# Lecture Notes: An Antibody Fv on an ArsC Family Protein

## The target and its site

The target is a bacterial ArsC family protein, and the chain shown may be only one domain of it. The family takes its name from arsenate reductase. The binder is an antibody Fv, a heavy and a light variable domain.

All structures and binding effects described here are computed by a prediction model; none has been measured at the bench.

Target sequence: MTIFCYPNCSTCKRAIAYLESNGISYSYRNIQTQRPDKRELEAIIRQSGKDSKKFFNTSGQVYRSLALKEKLSHLKDDQILELLSSDGMLVKRPLLVCEQGVLVGFKESEWDAFFIRRGDAS

Starting binder, heavy then light: VH: QVQLVQSGAEVKKPGSSVKVSCKASGGSFSDSLISWVRQAPGQGLEWMGGIIPFFGITNYAQKFQGRVTITADESTSTAYMELSSLRSEDTAVYYCARVVLSTRPGGPDIIVWGQGTLVTVSS VL: AIRMTQSPSSVSASVGDRVTITCRASQGSDYYVAWYQQKPGRAPKLLISTPNRLASGVPSRFSGGGSGRGFTLTISSLQLEDFATYYCQQYNLASSTFGQGTKVEIK

Predicted structure:
Amino acid sequence: MTIFCYPNCSTCKRAIAYLESNGISYSYRNIQTQRPDKRELEAIIRQSGKDSKKFFNTSGQVYRSLALKEKLSHLKDDQILELLSSDGMLVKRPLLVCEQGVLVGFKESEWDAFFIRRGDAS
Amino acid sequence: QVQLVQSGAEVKKPGSSVKVSCKASGGSFSDSLISWVRQAPGQGLEWMGGIIPFFGITNYAQKFQGRVTITADESTSTAYMELSSLRSEDTAVYYCARVVLSTRPGGPDIIVWGQGTLVTVSS
Amino acid sequence: AIRMTQSPSSVSASVGDRVTITCRASQGSDYYVAWYQQKPGRAPKLLISTPNRLASGVPSRFSGGGSGRGFTLTISSLQLEDFATYYCQQYNLASSTFGQGTKVEIK
């Protein structure tokens, strides 16, 4: 499984600690320098079953500086994908991708439920 | 293989406006950032603002807010920068640049510059 | 507003010298870094981005380094064609700032 993170992200640190405390193996990718390209991101979003807008890092400087909160409702799905793939700092982290599914952001209850279904947690 | 060709040099009087064009060829225009940068004679590079044409999203440097307008025409693959209320200190070479952040692991970003447009403001 | 502080402002050097130019950013997150070479009368030429990725066609004697807020450009063995002005840049989709420039002159 692969986790996309940014090193100075406190939420990413919590997610990494979660994986390690549960003995879960993972590959690390830096969301800025090793970001998913458009095709890979499209596949991740499709696999997640979530709305593409859920993948934005809404607390990030780029998101705020471009005023995307006010603009996203006017964009079509292909525009949303193009925007997300244009800058890794727009993508919400941590982003966890494996065969069984996708986790966007870190919420312990969501992660607990996911790994119970996968059979990695008691 | 993307090339940016800018409009020709201009001489302007103080208080007037100038509009510089930047035409992209040989690649995608709409999904990239078109950035505008100027350089006064003997001086450094100064970012003015940019546009992402596909989204119609602009942002400006605070120094130029209220005087600069950046637009794009996707049908002609051309970006425009208009600077109003010109002063002698606005005499500079004005560049456009196309910026695409790399999607390849370990690969560099793609940043291509236009040839520059000299704007001279004199009375 | 981001700021880039570039040093030194100039370097007097000979062919074969190692030259190091530094930039320090006021902010470290959500930004990318690039280095440019500019010769008189020409547009800037990209050398390095993010912050150590060599641009296509740029000689391997150019290298970038650093992380967070501190960045370097190194020319390992200066050639005649390397006498130029160099700029660092911090950028993203929303904004950009350039360093003040470093003029590398023949000694």

Residues are numbered sequentially along each chain, not by an antibody scheme.

The site is mostly helical, running from target Gln61 to Leu90, with loops around Gln32 to Arg35 and at Asp87 and Arg93. Its chemistry is mixed. Val62, Leu66, Leu68 and Leu83 offer grease, Glu82 and Asp87 carry negative charge, and Arg35, Lys71 and Arg93 carry positive charge. At the start, the light chain covers Gln61, Val62, Asp87 and Met89, while the heavy chain covers Arg35, Leu66, Gln79 and Glu82.

Each mutant below is built on the parent sequence, meaning the best design so far. Try to guess each result before reading on.

## CDR-H3 and the light-chain loops

The first mutant pairs heavy Gly106 to Gln with light Leu93 to Asp. Model says this pair greatly weakens the interface with the target, so the parent sequence stays. Heavy Gly106 has no steady target contact, whereas light Leu93 packs against target Ser86 and Asp87. The model finds no reliable placement for either new side chain. A likely factor is charge, since Asp93 would bring a negative group towards the negative Asp87, but the two swaps are not separated.

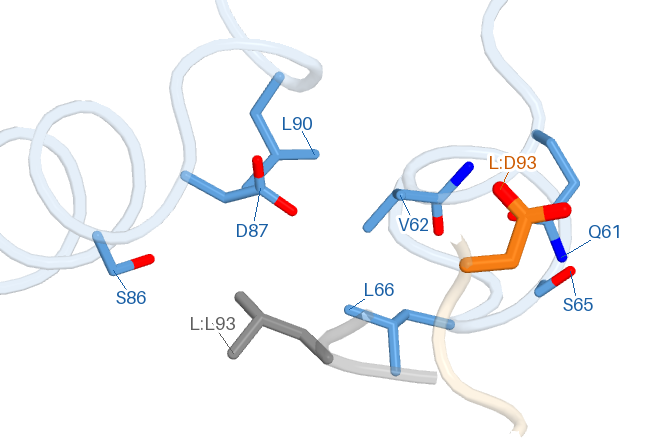
Light Leu93 to Asp, laid onto the earlier design's pose, with target Val62, Leu66, Ser86 and Asp87 among the residues drawn; old side chain gray, new one orange, target residues blue. In every panel, a dashed line is a polar contact in that particular model; a bond that most other predictions lack is treated as absent in the text.

The second mutant combines heavy Thr103 to Ile with light Tyr32 to Phe. For this binder, the pair is predicted to hinder binding severely, and the parent sequence is kept. Heavy Thr103 packs on target Arg35. Light Tyr32 packs on Gln32, Asp87 and Met89 and hydrogen-bonds to Asp87. Neither replacement settles into a dependable position. Phe keeps the ring but has no hydroxyl, so the lost bond to Asp87 may contribute; the Ile swap could matter too.

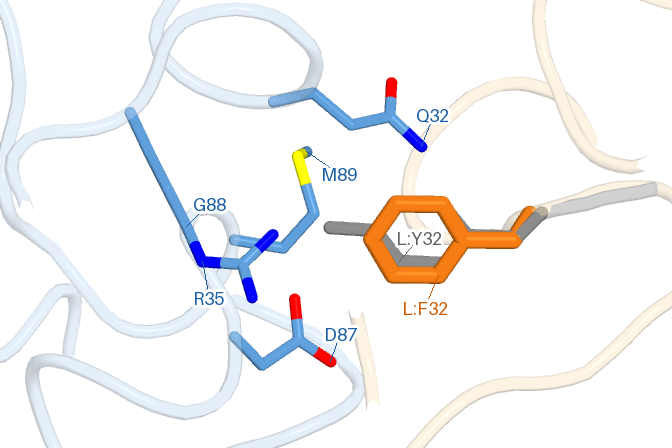
Light Tyr32 to Phe, with target Gln32, Arg35, Asp87 and Met89 among the residues drawn.

Next comes a single swap, light Asn92 to His. The predicted interaction between the target and this variant suffers, by a plain margin, and the parent sequence stands. Asn92 hydrogen-bonds to target Gln61 and packs on Val62. His92 has no trustworthy modelled pose, so its contacts cannot be read. Perhaps the bulkier ring fits poorly where the small amide sat.

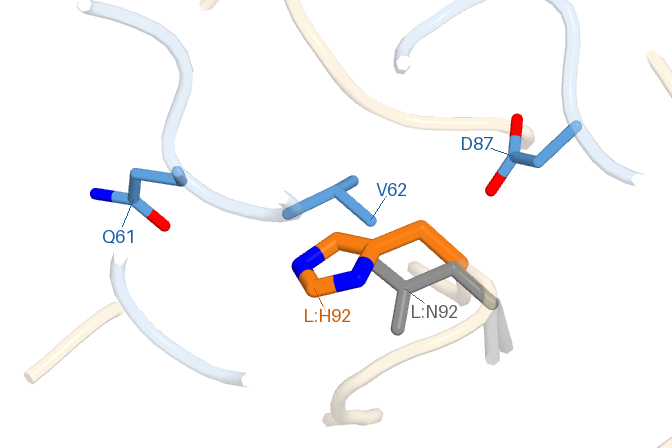
Light Asn92 to His, with target Gln61, Val62 and Asp87 drawn.

## CDR-H2

Entry heavy Ile57 to Ala — predicted effect: roughly neutral for binding. The parent sequence therefore keeps its Ile. Ile57 packs on target Leu66, and Ala57 only grazes Leu66 and Lys71. Around it the contacts shift: heavy Ile52 now packs on Leu66, heavy Phe54 on Leu83 and heavy Phe55 on Leu68, while Phe55 gives up Gln79 and Glu82. It seems that neighboring greasy side chains make up for the smaller one.

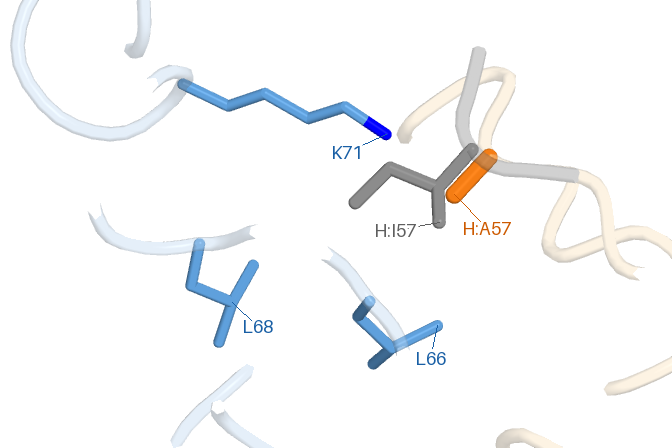
Heavy Ile57 to Ala, with target Leu66, Leu68 and Lys71 drawn.

## CDR-L1 and CDR-H3

Mutant light Asp30 to Gly with light Tyr32 to Ser; the predicted target binding is sharply diminished, and the parent sequence is unchanged. The side chain of Asp30 hydrogen-bonds to the backbone of target Gln61, and the residue also packs on Gln61 and Met89. Tyr32 supplies the contacts with Gln32, Asp87 and Met89 described above. Neither Gly30 nor Ser32 is placed with confidence. Both swaps strip away side-chain bulk, which probably costs contact area, though the share of each is unknown.

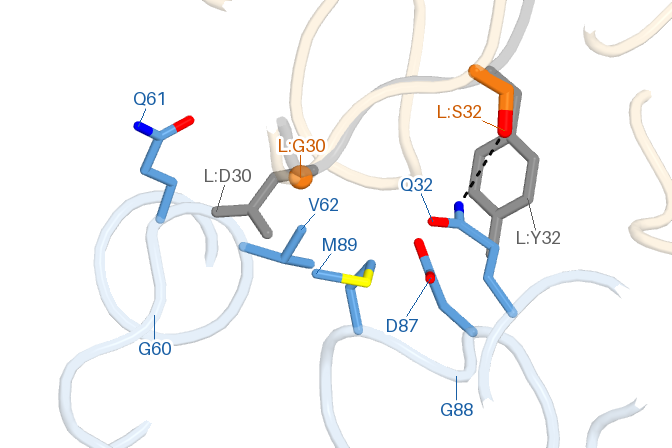
Light Asp30 to Gly and light Tyr32 to Ser, with target Gln32, Gln61, Asp87 and Met89 among the residues drawn.

The next swap is heavy Arg104 to Gly, made alone. Model says it strengthens the interface with the target, a clear gain, and Gly104 enters the parent sequence. Arg104 has no steady target contact, and Gly104 does little more than brush target Thr33. These contacts do not explain the gain. One tentative reading is that a long charged side chain is not needed here.

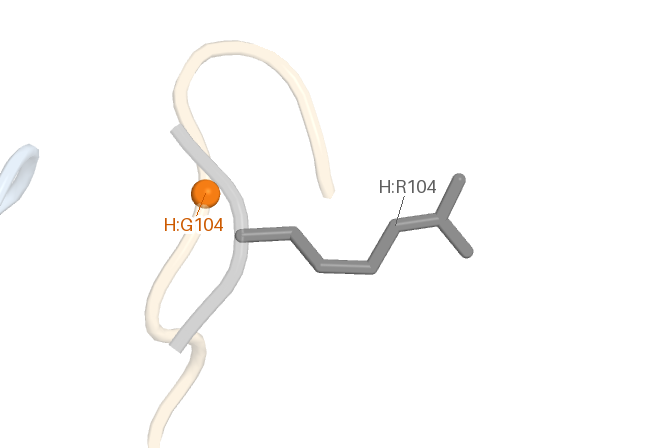
Heavy Arg104 to Gly; no target residue is close enough to be drawn.

Now light Asp30 to Ser is joined by light Tyr31 to Leu. For this binder, the pair is predicted to hinder binding by a large margin, and the parent sequence stays. In this parent, Asp30 also forms a salt bridge with target Arg93, besides its contacts with Gln61 and Met89. Tyr31 hydrogen-bonds to Gln32 through its backbone, and it both hydrogen-bonds to and packs on Gln61. The model gives no firm position for Ser30 or Leu31. Ser cannot carry the charge that pairs with Arg93, and that may be part of the cost.

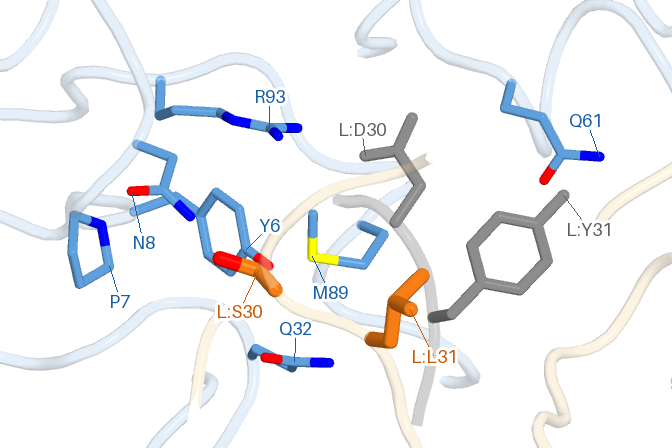
Light Asp30 to Ser and light Tyr31 to Leu, laid onto the earlier design's pose, with target Gln32, Gln61, Met89 and Arg93 among the residues drawn.

The following mutant carries heavy Ser102 to Asp and light Tyr31 to Asp. The predicted interaction between the target and this variant suffers badly, and neither swap is kept. Ser102 reaches target Arg35 through a backbone hydrogen bond. Tyr31 holds Gln32 and Gln61 as before. Both new acids lack a settled pose. Asp31 has no aromatic ring to cover Gln61, which may hurt, as it may have with Leu31; the effect of Asp102 cannot be told apart.

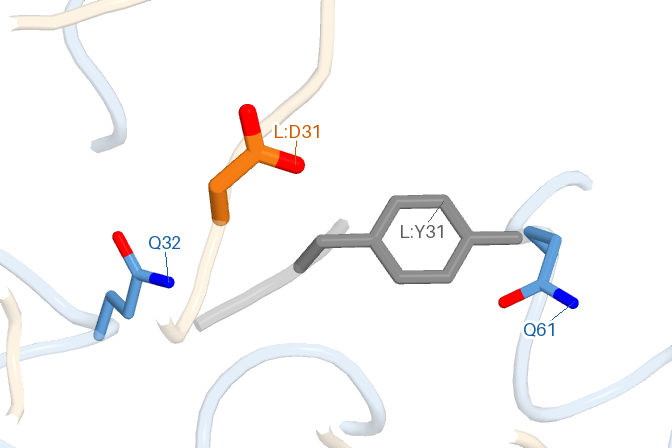
Light Tyr31 to Asp, laid onto the earlier design's pose, with target Gln32 and Gln61 drawn.

## CDR-L1 and CDR-L3

Entry light Tyr32 to Arg plus light Leu93 to Ser — predicted effect: strongly unfavorable for binding. The parent sequence remains. Tyr32 still packs on target Gln32, Asp87 and Met89 and hydrogen-bonds to Asp87, while Leu93 now packs on Asp87 alone. Neither new residue finds a clear place in the model. Arg32 could in principle attract Asp87, but opposite charge evidently does not rescue the pair. The loss of the tyrosine ring and of the greasy Leu side chain may both contribute.

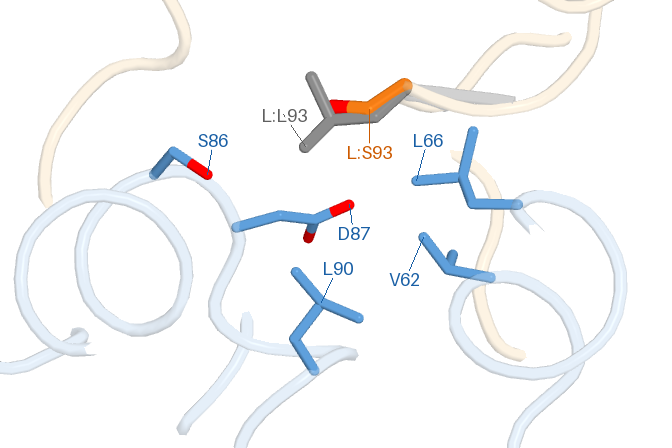
Light Leu93 to Ser, laid onto the earlier design's pose, with target Val62, Leu66, Ser86 and Asp87 among the residues drawn.

Light Asn92 to His returns, this time on the parent that carries heavy Gly104. Mutant light Asn92 to His; the predicted target binding is again diminished, now by a large margin, and Asn stays. The old contacts are the same, a hydrogen bond to target Gln61 and packing on Val62, and His92 once more has no reliable pose. The repeat fits the idea that the ring is too bulky for this spot.

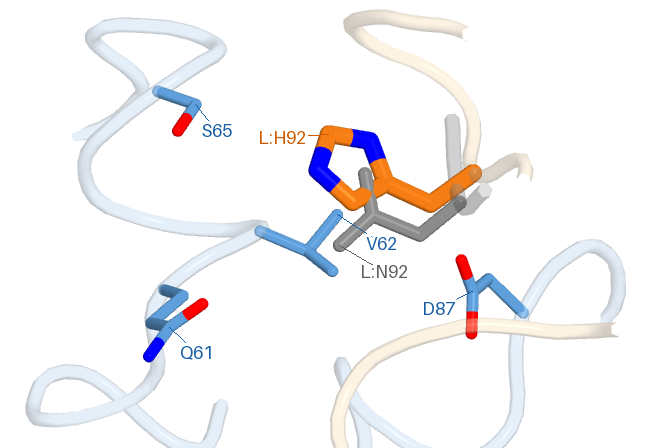
Light Asn92 to His on the later parent, with target Gln61, Val62, Ser65 and Asp87 drawn.

## CDR-H1, CDR-H2 and CDR-H3

This mutant combines heavy Asp31 to Gly with light Ser29 to Glu. Model says the pair strengthens the interface with the target, a clear gain, and both swaps join the parent sequence. Asp31 sits close to target Glu82, negative beside negative, and Gly31 makes no steady contact. Light Ser29 only skims target Tyr6, and Glu29 has no lasting contact either. Elsewhere, heavy Thr103 gains a backbone-to-backbone hydrogen bond with target Arg35. Relief of the repulsion at Glu82 is a plausible cause, but Glu29 is not tested apart from it.

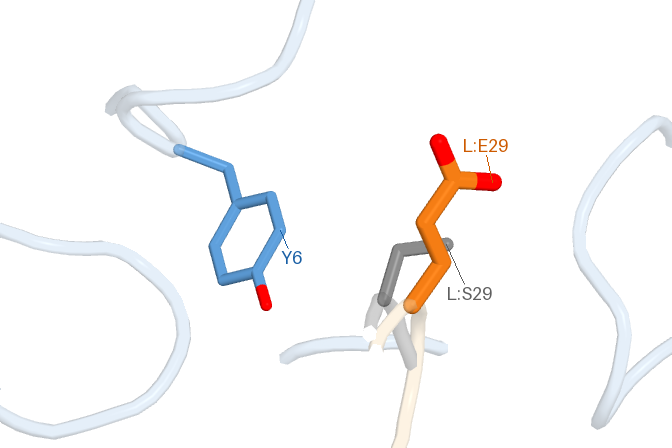
Light Ser29 to Glu, with target Tyr6 drawn.

Heavy Thr103 to Trp now comes with light Ser95 to His. For this binder, the pair is predicted to hinder binding strongly, and the parent sequence is retained. Thr103 packs on target Arg35 and Asp37 and shares the backbone bond with Arg35. Trp103 packs on Asp37 and Ser85 instead, and its contacts with Arg35 are gone. His95 gains a hydrogen bond to target Ser65, where Ser95 had only skimmed Gln61. Losing Arg35 may matter, yet the contacts alone do not account for so large a drop.

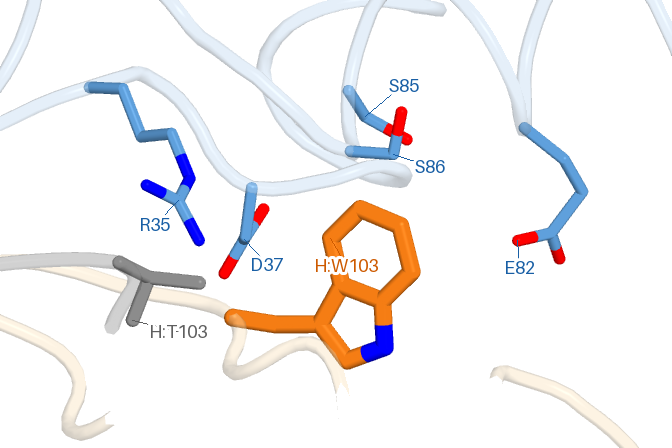
Heavy Thr103 to Trp, with target Arg35, Asp37, Ser85 and Ser86 among the residues drawn.

Another pair follows, heavy Ile52 to Trp and heavy Gly104 to Asn. The predicted interaction between the target and this variant suffers, plainly rather than drastically, and the parent sequence holds. Ile52 lightly touches target Leu66, while Trp52 packs on Ser86. Gly104 and Asn104 both make only slight contact near Thr33. The backbone bond between heavy Thr103 and target Arg35 disappears. That loss may explain part of the result, but which swap causes it is unclear.

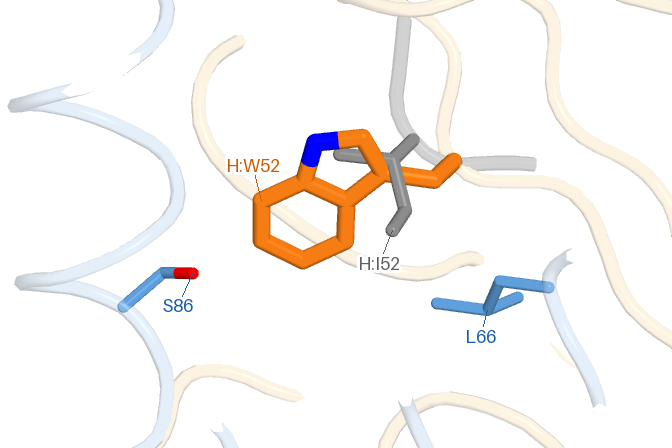
Heavy Ile52 to Trp, with target Leu66 and Ser86 drawn.

## CDR-L3 with CDR-H2 and CDR-L1

Entry light Asn92 to Tyr — predicted effect: strongly unfavorable for binding. This is a single swap, and the parent sequence keeps Asn92 with its hydrogen bond to target Gln61 and its packing on Val62. Tyr92 is not placed with any certainty. Like His, Tyr is larger than Asn and aromatic, so size is again a reasonable suspect.

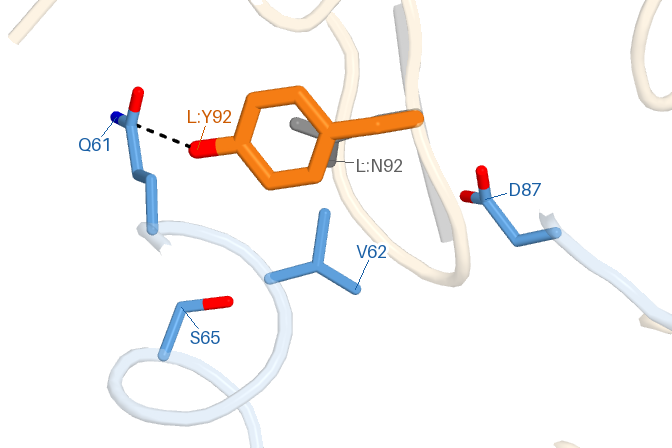
Light Asn92 to Tyr, with target Gln61, Val62, Ser65 and Asp87 drawn.

The next mutant changes heavy Phe54 to Ser and light Ala94 to Phe. Mutant with both swaps; the predicted target binding is heavily diminished, and the parent sequence is untouched. Phe54 packs on target Gln79 and Glu82, and Ala94 packs on Leu66. The modelled positions of Ser54 and Phe94 are both unreliable. One swap removes a large greasy side chain and the other adds one, so the loss could come from a gap, a clash or both.

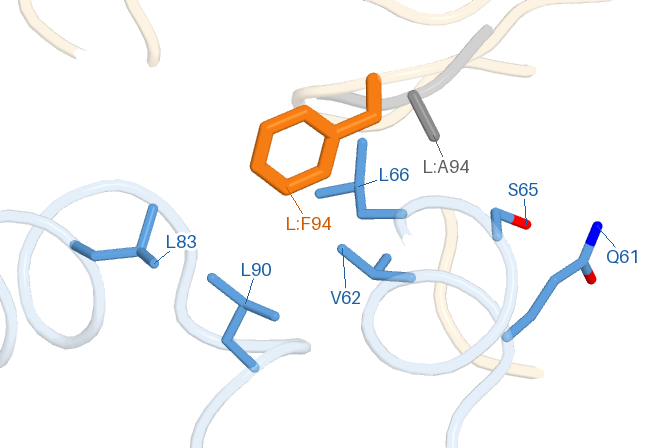
Light Ala94 to Phe, with target Val62, Ser65, Leu66 and Leu83 among the residues drawn.

Light Asp30 to Asn and light Leu93 to Phe come together. Model says they greatly weaken the interface with the target, and the parent sequence keeps Asp and Leu. Asp30 bonds to the backbone of target Gln61, packs on Gln61 and Met89, and pairs with Arg93; Leu93 packs on Asp87. Neither replacement has a clear modelled position. Asn is close to Asp in size but is neutral, so the lost charge opposite Arg93 may count. Phe93, a bulkier residue, may share the blame.

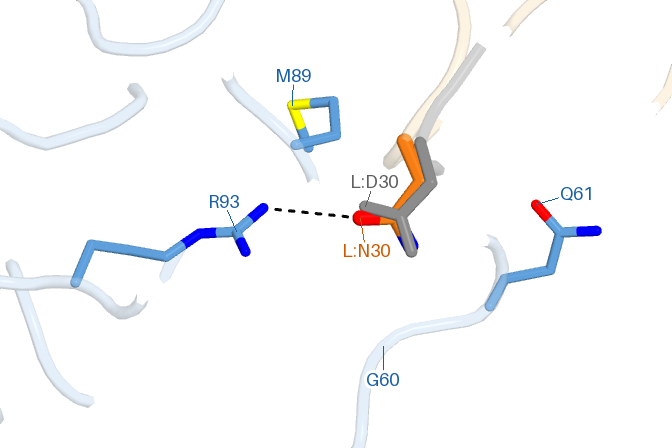
Light Asp30 to Asn, with target Gly60, Gln61, Met89 and Arg93 drawn.

## CDR-H1 and CDR-H3

Here heavy Phe29 to Ser is paired with heavy Pro105 to Ala. For this binder, the pair is predicted to help binding, a clear gain, and both swaps enter the parent sequence. Neither Phe29 nor Ser29 makes a steady target contact; Pro105 just reaches target Thr33, and Ala105 does not. The visible change lies next door, where heavy Ser30 gains a hydrogen bond to target Glu82 while heavy Phe54 loses its packing on Gln79. The new polar contact with Glu82 may help, though neither swap can be credited alone.

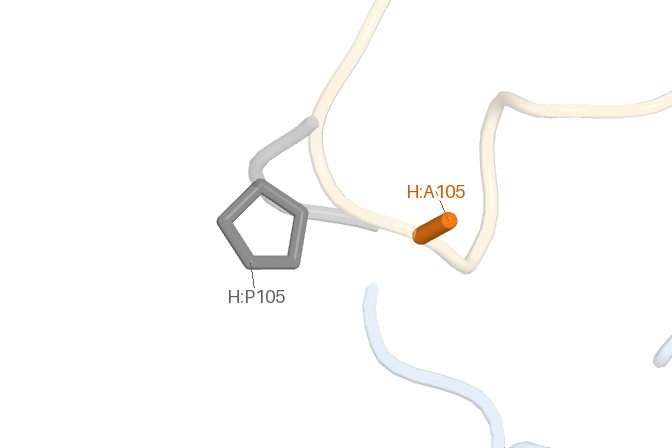
Heavy Pro105 to Ala, the old binder laid onto the new pose; no target residue is close enough to be drawn.

## The final sequence

The overall best is this last parent. It carries heavy Phe29 to Ser, Asp31 to Gly, Arg104 to Gly and Pro105 to Ala, with light Ser29 to Glu, and it is predicted to be far better than the starting design.

Final binder, heavy then light: VH: QVQLVQSGAEVKKPGSSVKVSCKASGGSSSGSLISWVRQAPGQGLEWMGGIIPFFGITNYAQKFQGRVTITADESTSTAYMELSSLRSEDTAVYYCARVVLSTGAGGPDIIVWGQGTLVTVSS VL: AIRMTQSPSSVSASVGDRVTITCRASQGEDYYVAWYQQKPGRAPKLLISTPNRLASGVPSRFSGGGSGRGFTLTISSLQLEDFATYYCQQYNLASSTFGQGTKVEIK

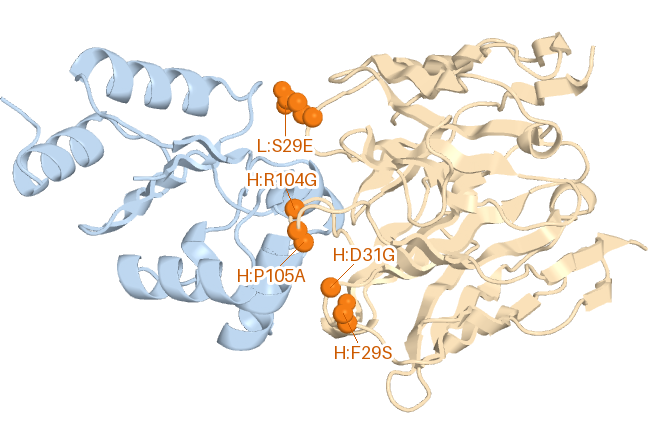
The whole final complex, target pale blue and binder pale orange, with the side chains that differ from the start as orange spheres.

## What this target wants from a binder

The predictions favor a light chain that keeps its original contact residues. Position 92 gives the firmest lesson, because its swaps are made singly: a small Asn that bonds to target Gln61 is favored, and the larger rings of His and Tyr are not. At position 30, an acid suits target Arg93 and the Gln61 backbone; Gly, Ser and Asn all appear in losing pairs. Tyr is favored at 31, over Gln61, and at 32, beside Asp87 and Met89. Leu is favored at 93, where Asp, Ser and Phe all fare badly. Every test at these four positions involves a second swap, so the advice is strong but not isolated.

On the heavy chain, Phe55 covers target Leu75, Gln79, Glu82 and Leu83, and Leu101 holds Arg35 through its backbone; neither is tested. Position 57 tolerates a smaller greasy residue. Thr at 103 is favored over Ile or Trp, again only in pairs. Near Glu82, the predictions favor a small or polar, uncharged residue over an acid. At 104, Gly is favored over Arg.

What to avoid, on this evidence, is extra bulk at light Asn92 and, more tentatively, negative charge facing Glu82 or Asp87. The gains come at positions with little or no favorable target contact, while swaps at the main light-chain contacts all lose. For this binder, the predictions favor leaving the light-chain core alone and looking for improvement around its edges.